# Recognition of a DUF1488 domain by a nanobody

An exposed β-sheet offers a binder aromatic rings and aliphatic side chains interspersed with charges. The chemical problem is to cover the nonpolar surface closely without stripping water from polar groups that then find no partner. Here the target is a DUF1488 domain-containing protein from Alcaligenaceae, and the binder is a nanobody.

Target sequence: MAAIWEIAVVEDGAVFWLETGHRYVACRCTTDVLRRVERSTGLSGVAALRAAEDELVEEASRRLAEREDLPLRLAYHD

Starting nanobody: QVQLQESGGGLVQAGGSLRLSCAASGGTDSIIKMAWFRQAPGKAREFAAGINVLTETTDYEDSVKGRFTISRDNAKNTMYLQMNSLKPEDTAVYYCAAGVNPKSTSLSDPATYDYWGKGTQVTVSS

In silico complex, binder last:
Amino acid sequence: MAAIWEIAVVEDGAVFWLETGHRYVACRCTTDVLRRVERSTGLSGVAALRAAEDELVEEASRRLAEREDLPLRLAYHD
Amino acid sequence: QVQLQESGGGLVQAGGSLRLSCAASGGTDSIIKMAWFRQAPGKAREFAAGINVLTETTDYEDSVKGRFTISRDNAKNTMYLQMNSLKPEDTAVYYCAAGVNPKSTSLSDPATYDYWGKGTQVTVSS
Repeated sequence: MAAIWEIAVVEDGAVFWLETGHRYVACRCTTDVLRRVERSTGLSGVAALRAAEDELVEEASRRLAEREDLPLRLAYHD
Repeated sequence: QVQLQESGGGLVQAGGSLRLSCAASGGTDSIIKMAWFRQAPGKAREFAAGINVLTETTDYEDSVKGRFTISRDNAKNTMYLQMNSLKPEDTAVYYCAAGVNPKSTSLSDPATYDYWGKGTQVTVSS
């Protein structure tokens, strides 16, 4: 049921919306996350993040369940 | 639900400036984009300026580019429209709009906006 929408690369990394249940939650990932996803997928930018959707959904959903402040900030060091 | 309150409209002479404000309250965490639309008497409502909340990307109707600047204060959930070099043809009711559906990303399409303010009148005299 969870999905990500409106993925965009920005100066400080990337942003997207997590769709979960009947709501949308703002998410930001760091440049480090973007670079790691690019290396692991062999793709760049939005295509890389789309290819890693399941990982991003899992990480964002975990942080949401822990009631972190919005927007959710995703980093590999968590 | 999201509630939008415009302010800052008024009467101004051609060449003058106004700054419109749109304060958002209620489920503001879900707002993905905001925009100003305007409607002159006898005309269809038209896009003036829009902003994406996450990317901060902006878009402008050609007739206002270089004269109008849209901006947003994230801490206050307030959007602004700085209108400079105003012309009589800018006379209209200006509406604040907010969209909450990331699947509908167009900044300029009024059908993709879910919440609307009541509007504020801007009158530019010759």

All structures and binding effects described here are computed, not measured. Numbering is sequential along each chain, without an antibody scheme. Every edit is in the binder, and each variant is compared with the baseline, the best design up to that point.

## The three binding loops

The starting design has no reliable modelled pose, so its residues have no assignable partners. The first variant combines N52S in CDR2 with P102S in CDR3. The predicted effect on target engagement is a reduction. The pose remains unsettled, and no contact explains the loss.

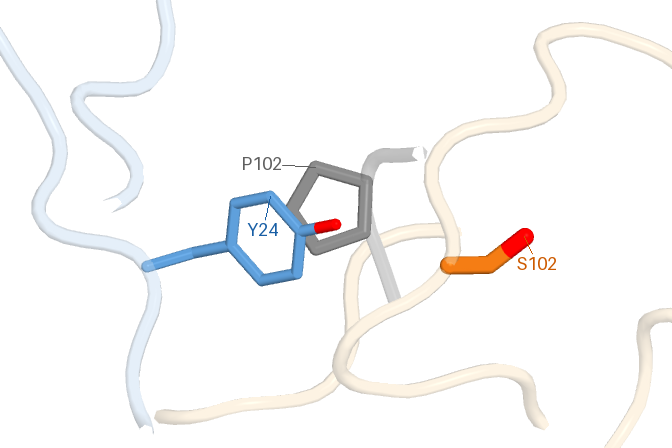
P102S near target Tyr24, with the old binder laid onto the new pose; in the close-ups, old side chains are gray, new ones orange and target residues blue. Throughout, dashed lines are the polar contacts of just the one model drawn; a bond that most other predictions lack is treated as absent in the text.

T57R places a long cation in CDR2, where Thr57 has no known partner. Under this edit, the modelled interface becomes neither stronger nor weaker. The pose is still uncertain, and threonine stays.

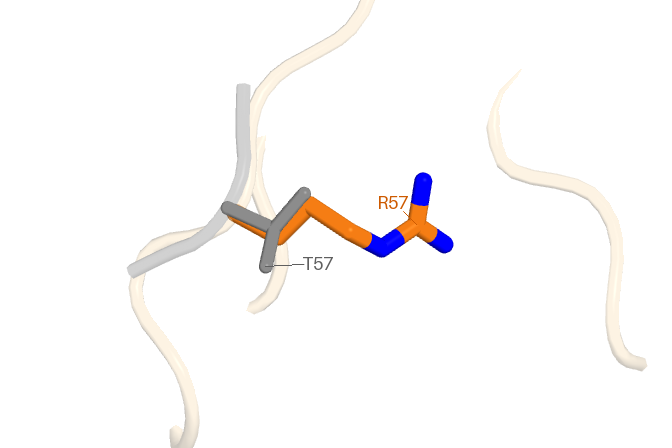
T57R, with no target residue close enough to be drawn.

N101L and K103N remove an amide and a positive charge from CDR3, neither yet placed on the target. Should they be adopted, the target is expected to be held more weakly. Without a dependable pose, the cause stays open.

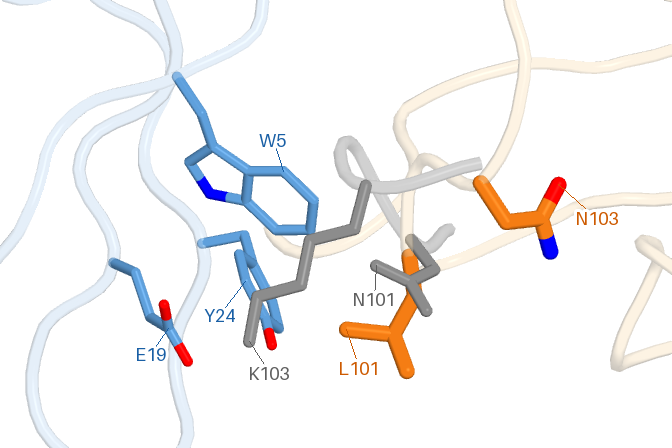
N101L and K103N with target Trp5, Glu19 and Tyr24.

D29W exchanges an unplaced carboxylate in CDR1 for a large indole. After this edit, the binder shows a predicted loss in affinity. The added aromatic surface finds no definite seat, and the starting design remains the baseline.

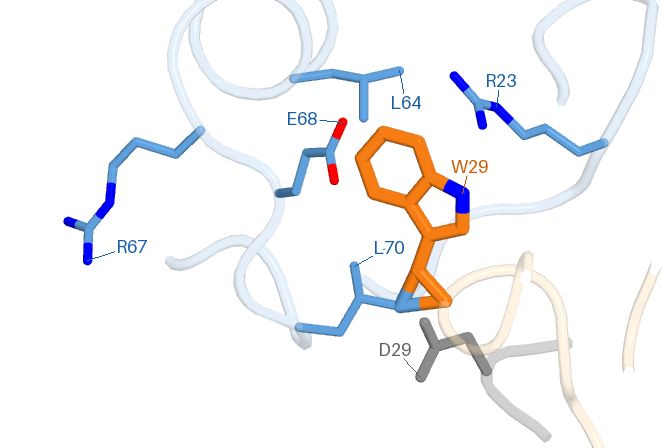
D29W with target Arg23, Leu64, Arg67, Glu68 and Leu70.

N52R replaces a short CDR2 amide, likewise without an established partner, with a guanidinium group. As a result, predicted affinity rises greatly. A defined pose emerges, with Arg52 forming a salt bridge to Glu6 in a target loop. Arginine's reach and charge probably help to orient the binder, and this variant becomes the baseline.

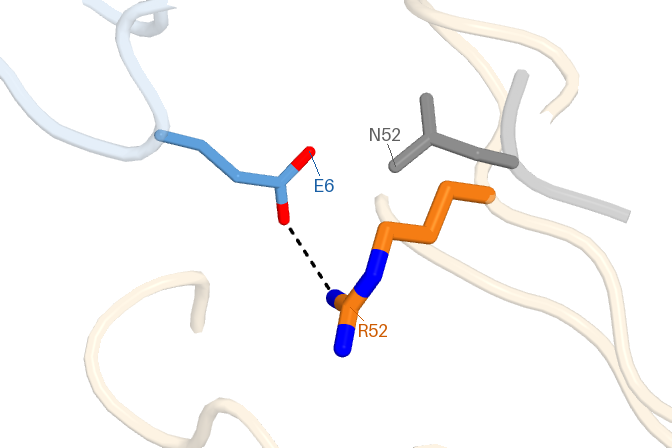
N52R beside target Glu6.

## The aromatic face and its surroundings

The next variant combines I32V and K33R in CDR1 with K103R in CDR3. Ile32 rests on target Trp17, Lys33 has no lasting partner, and Lys103 lies against target Trp5 while pairing with Glu19. Predicted engagement improves, and all three edits are carried forward.

Val32 keeps the Trp17 contact and Arg33 remains free. Arg103 retains the lysine's partners and adds packing and a hydrogen bond with target Tyr24. A flat guanidinium suits aromatic rings beside an acid, making K103R a plausible source of the gain, though it is not isolated. The Arg52 salt bridge drops out, so that pairing need not persist for a design to improve.

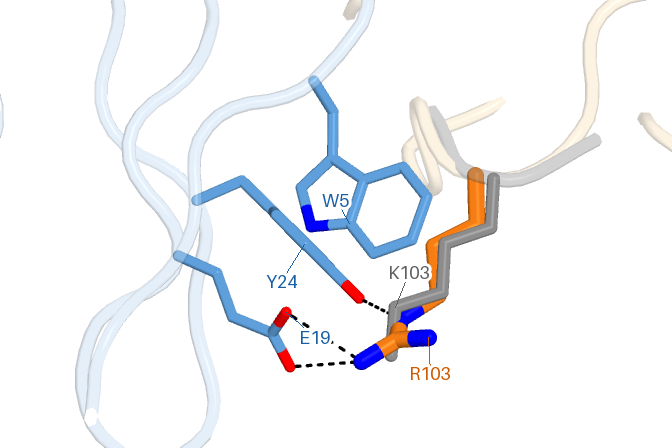
K103R among target Trp5, Glu19 and Tyr24.

V100I enlarges a CDR3 side chain that only grazes target Tyr24. Under this edit, the predicted interface is about as strong as before. Isoleucine grazes the ring too, suggesting that the extra carbon buries little, and valine stays.

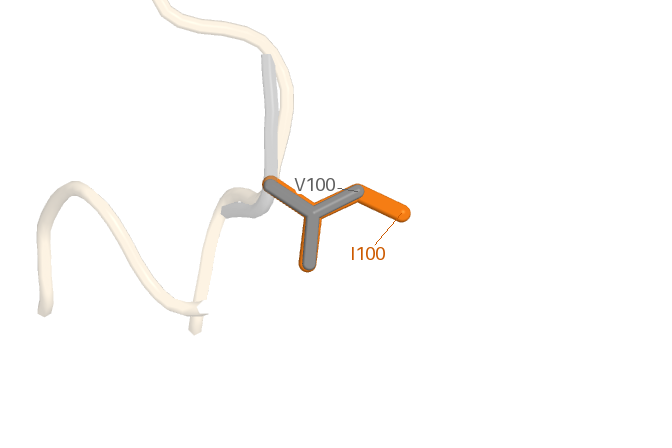
V100I, with no target residue near enough to be shown.

L54V, V100S and P102I come together. Leu54 in CDR2 sits on target Val15, Phe16, Trp17 and Ala26; Val100 skims Tyr24; and Pro102 lies against Trp5, Trp17 and Tyr24. With these edits adopted, the modelled hold is far weaker. The defined pose disappears. Disturbing both nonpolar contact patches at once is a likely cause, but the individual shares are unknown.

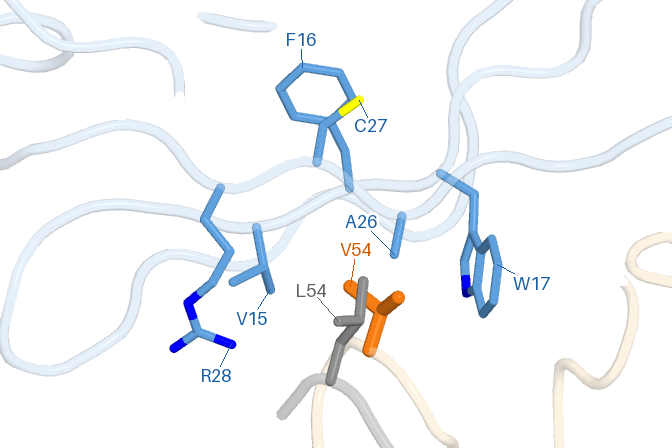
L54V with target Val15, Phe16, Trp17, Ala26, Cys27 and Arg28.

D29F, L54M and T55L alter Asp29, which contacts target Leu70; Leu54, on its nonpolar patch; and Thr55, which brushes target Ala8, Val10 and Val15. After these edits, the binder shows a large predicted loss in affinity. Again no reliable pose survives. All the new side chains are hydrophobic, so nonpolar character alone seems insufficient.

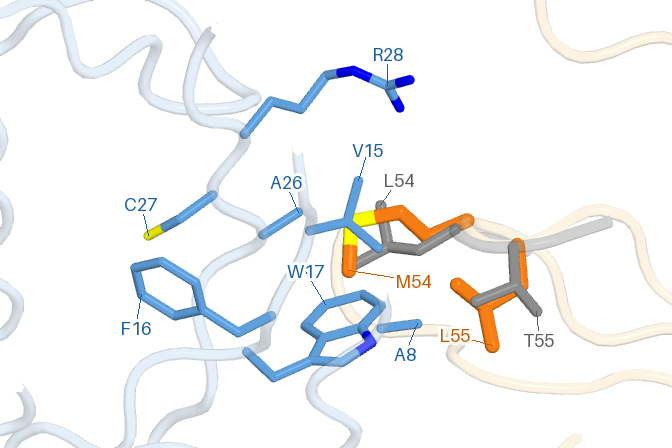
L54M and T55L near target Ala8, Val15, Phe16, Trp17 and Ala26.

I31F and V32P change neighbouring CDR1 residues: Ile31 just reaches target Trp17, and Val32 packs against it. As a result, much predicted affinity is lost. Phe31 finds no stable partner, while Pro32 keeps the ring contact. Binder Ser30 also meets Trp17, and Arg52 regains its salt bridge to Glu6. These contacts do not explain the drop, although proline may distort the loop.

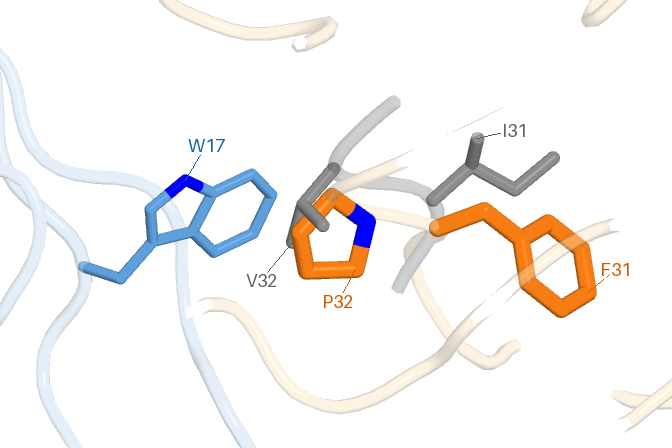
V32P and I31F beside target Trp17.

V32T, R52S and R103H affect Val32 on target Trp17, Arg52 at the fringe of Glu6, and Arg103 with its partners Trp5, Glu19 and Tyr24. Computed engagement is reduced. Thr32 still meets Trp17, Ser52 hydrogen-bonds to Glu6, and His103 packs and hydrogen-bonds with Trp5 and Tyr24. Binder Val53, Val100 and Pro102 gain packing, but Leu54 leaves target Ala26 and the Glu19 salt bridge is gone. The new neutral contacts may be poor compensation for these losses.

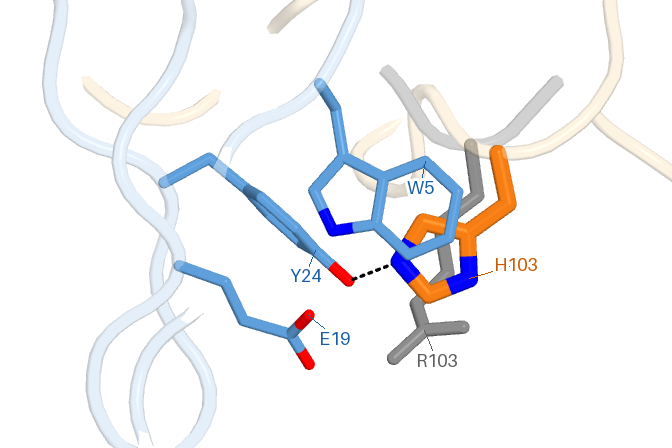
R103H with target Trp5, Glu19 and Tyr24.

N101H and R103M replace Asn101, which hydrogen-bonds to target Tyr24, and Arg103, which engages that ring along with Trp5 and Glu19. Under these edits, the modelled interface weakens. His101 packs on Tyr24 without the hydrogen bond, Met103 merely brushes Glu6, and binder Leu54 again leaves Ala26. Methionine has length but no charge, and the lost polar interactions probably matter.

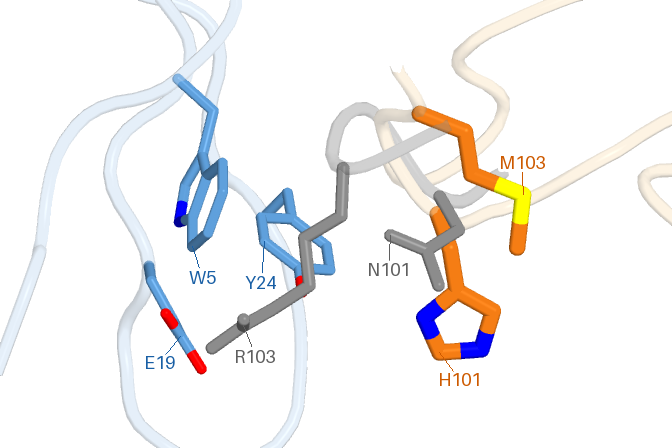
R103M and N101H near target Trp5, Glu19 and Tyr24.

V32F puts a phenyl ring where valine rests on target Trp17. Should it be adopted, the target is expected to be held far more weakly. Phe32 reaches Glu6 and Tyr24 as well as Trp17, but binder Pro102 loses Trp17, and Arg103 loses both its Glu19 salt bridge and its Tyr24 hydrogen bond. The ring apparently crowds CDR3 out of place, gaining contacts at its neighbours' expense.

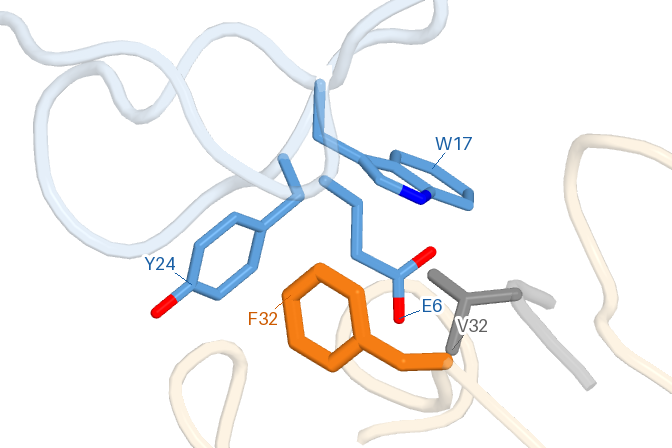
V32F among target Glu6, Trp17 and Tyr24.

## CDR2 and the surface facing it

T57R returns on the present baseline, where Thr57 makes no sustained target contact. After the edit, predicted affinity is on a par with the baseline. Arg57 hydrogen-bonds to the backbone of target Val9, and the Arg52–Glu6 bridge reappears. Such polar contacts may barely repay the cost of displacing water, and the edit is not kept.

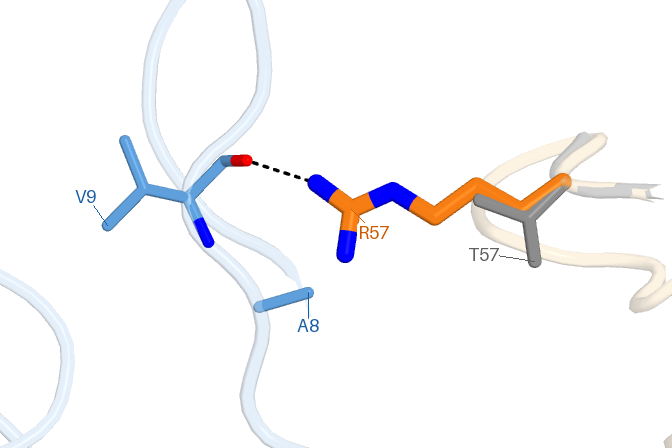
T57R near target Ala8 and Val9.

L54V now stands alone, shortening the leucine that covers target Val15, Phe16, Trp17 and Ala26. As a result, predicted affinity falls steeply. Valine keeps Val15 and Trp17 but loses Phe16 and Ala26. Shorter and branched nearer the backbone, it probably cannot fill the space that leucine occupies.

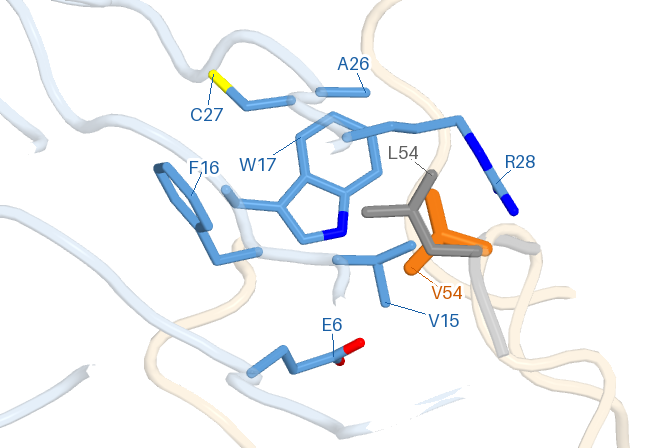
L54V with target Val15, Phe16, Trp17, Ala26 and surrounding residues.

T55S trims a residue in light contact with target Ala8, Val10 and Val15, while P110E changes a CDR3 proline with no regular partner. Predicted engagement improves, and both edits enter the baseline. Ser55 keeps the same light contacts and Glu110 makes no steady one. Elsewhere, Arg52 bridges to Glu6, and Leu54 now shows a backbone hydrogen bond with target Arg28. The loops may settle more favorably, but the edited residues' own contacts do not explain the gain, and neither can be credited alone.

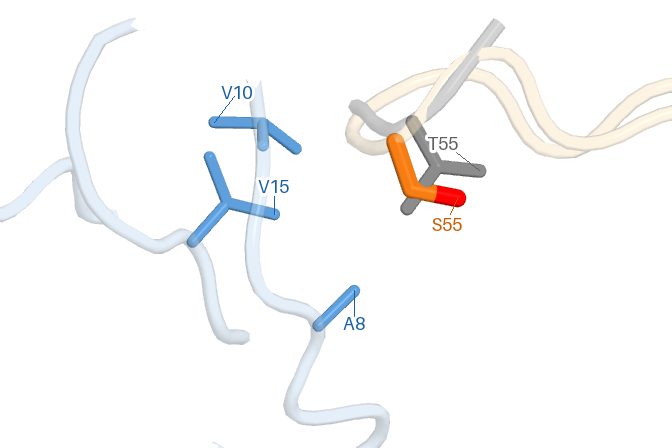
T55S beside target Ala8, Val10 and Val15.

L54I, P102M and R103V alter Leu54, with its nonpolar patch and bond to target Arg28; Pro102, on Trp5, Trp17 and Tyr24; and Arg103, on Trp5, Glu19 and Tyr24. Under these edits, the modelled interface becomes much weaker. Ile54 loses Phe16 and the Arg28 bond, and Val103 has no steady partner. Met102 keeps the aromatic contacts and adds Glu6, with which binder Arg33 now pairs. The losses at 54 and 103 probably outweigh these additions.

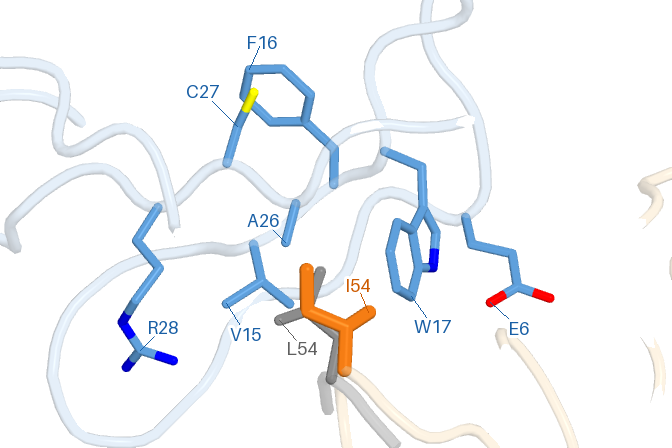
L54I with target Val15, Phe16, Trp17, Ala26, Arg28 and their neighbours.

L54G removes the side chain covering target Val15, Phe16, Trp17 and Ala26, and R103I removes the cation paired with Glu19. Should both be adopted, the predicted hold is far looser. No dependable pose remains, consistent with the loss of a nonpolar anchor and a charged one together.

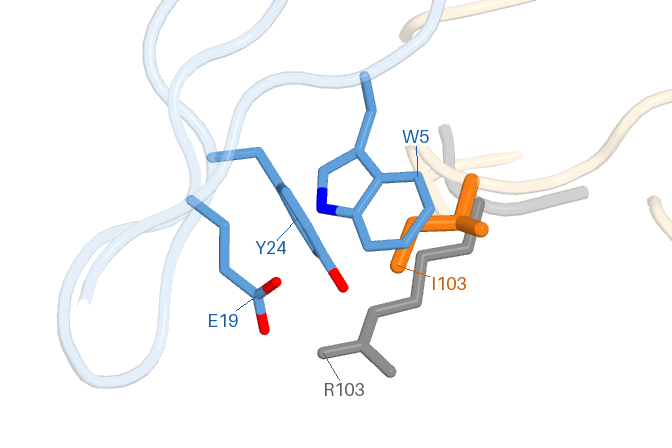
R103I near target Trp5, Glu19 and Tyr24, with the variant laid onto the earlier design's pose.

D29I, V32T and L54F change Asp29, which now skims target Trp17; Val32, which packs on it; and Leu54, in its usual seat. After these edits, the binder shows a large loss in computed affinity. Ile29 makes no lasting contact and Thr32 stays on Trp17. Phe54 keeps leucine's packing partners and extends to target Cys27 and Pro71, but lacks the Arg28 hydrogen bond. Binder Arg33 and Pro102 gain contacts with Glu6. The larger ring may displace the CDR2 backbone, although the CDR1 edits could also be responsible.

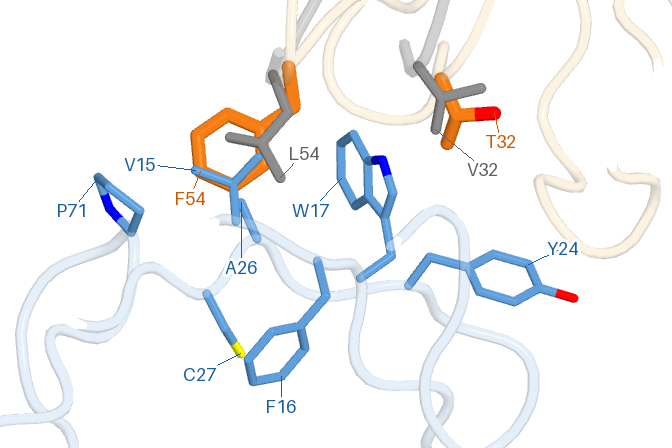
L54F and V32T with target Val15, Phe16, Trp17, Tyr24, Ala26, Cys27 and Pro71.

## The assembled interface

The best design overall carries I32V, K33R, N52R, T55S, K103R and P110E. Its predicted binding is far better than that of the start, though the modelled interface is only moderately certain.

Final nanobody: QVQLQESGGGLVQAGGSLRLSCAASGGTDSIVRMAWFRQAPGKAREFAAGIRVLSETTDYEDSVKGRFTISRDNAKNTMYLQMNSLKPEDTAVYYCAAGVNPRSTSLSDEATYDYWGKGTQVTVSS

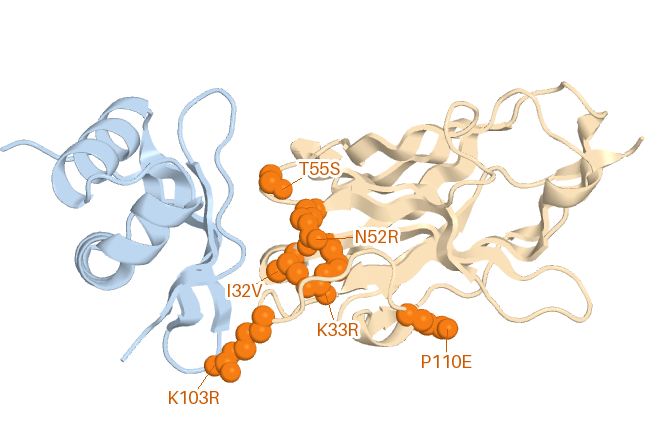
The whole final complex, with the target pale blue, the binder pale orange and side chains that differ from the start as orange spheres.

The predictions favor closely fitted nonpolar side chains on the target's strands, flanked by cations that reach its glutamates. Binder Leu54 covers Val15, Phe16, Trp17 and Ala26, with its backbone bonded to Arg28. Every variant replacing it fares far worse, though only valine is tested alone. A compact aliphatic residue at binder position 32 suits Trp17 and leaves room for Pro102 against Trp5, Trp17 and Tyr24.

For the polar contacts, the predictions favor Arg52 near target Glu6, Asn101 hydrogen-bonded to Tyr24, and Arg103 linking Trp5, Glu19 and Tyr24. The evidence for Pro102, Asn101 and Arg103 comes only from combined edits. Binder positions 57 and 100 tolerate arginine and isoleucine, respectively, without predicted benefit.

The changes to avoid are a shorter side chain at 54, a bulky ring at 32 and, less certainly, loss of the positive charge at 52 or 103. In these models, additional contacts are of little use when they unseat the residues that already fit.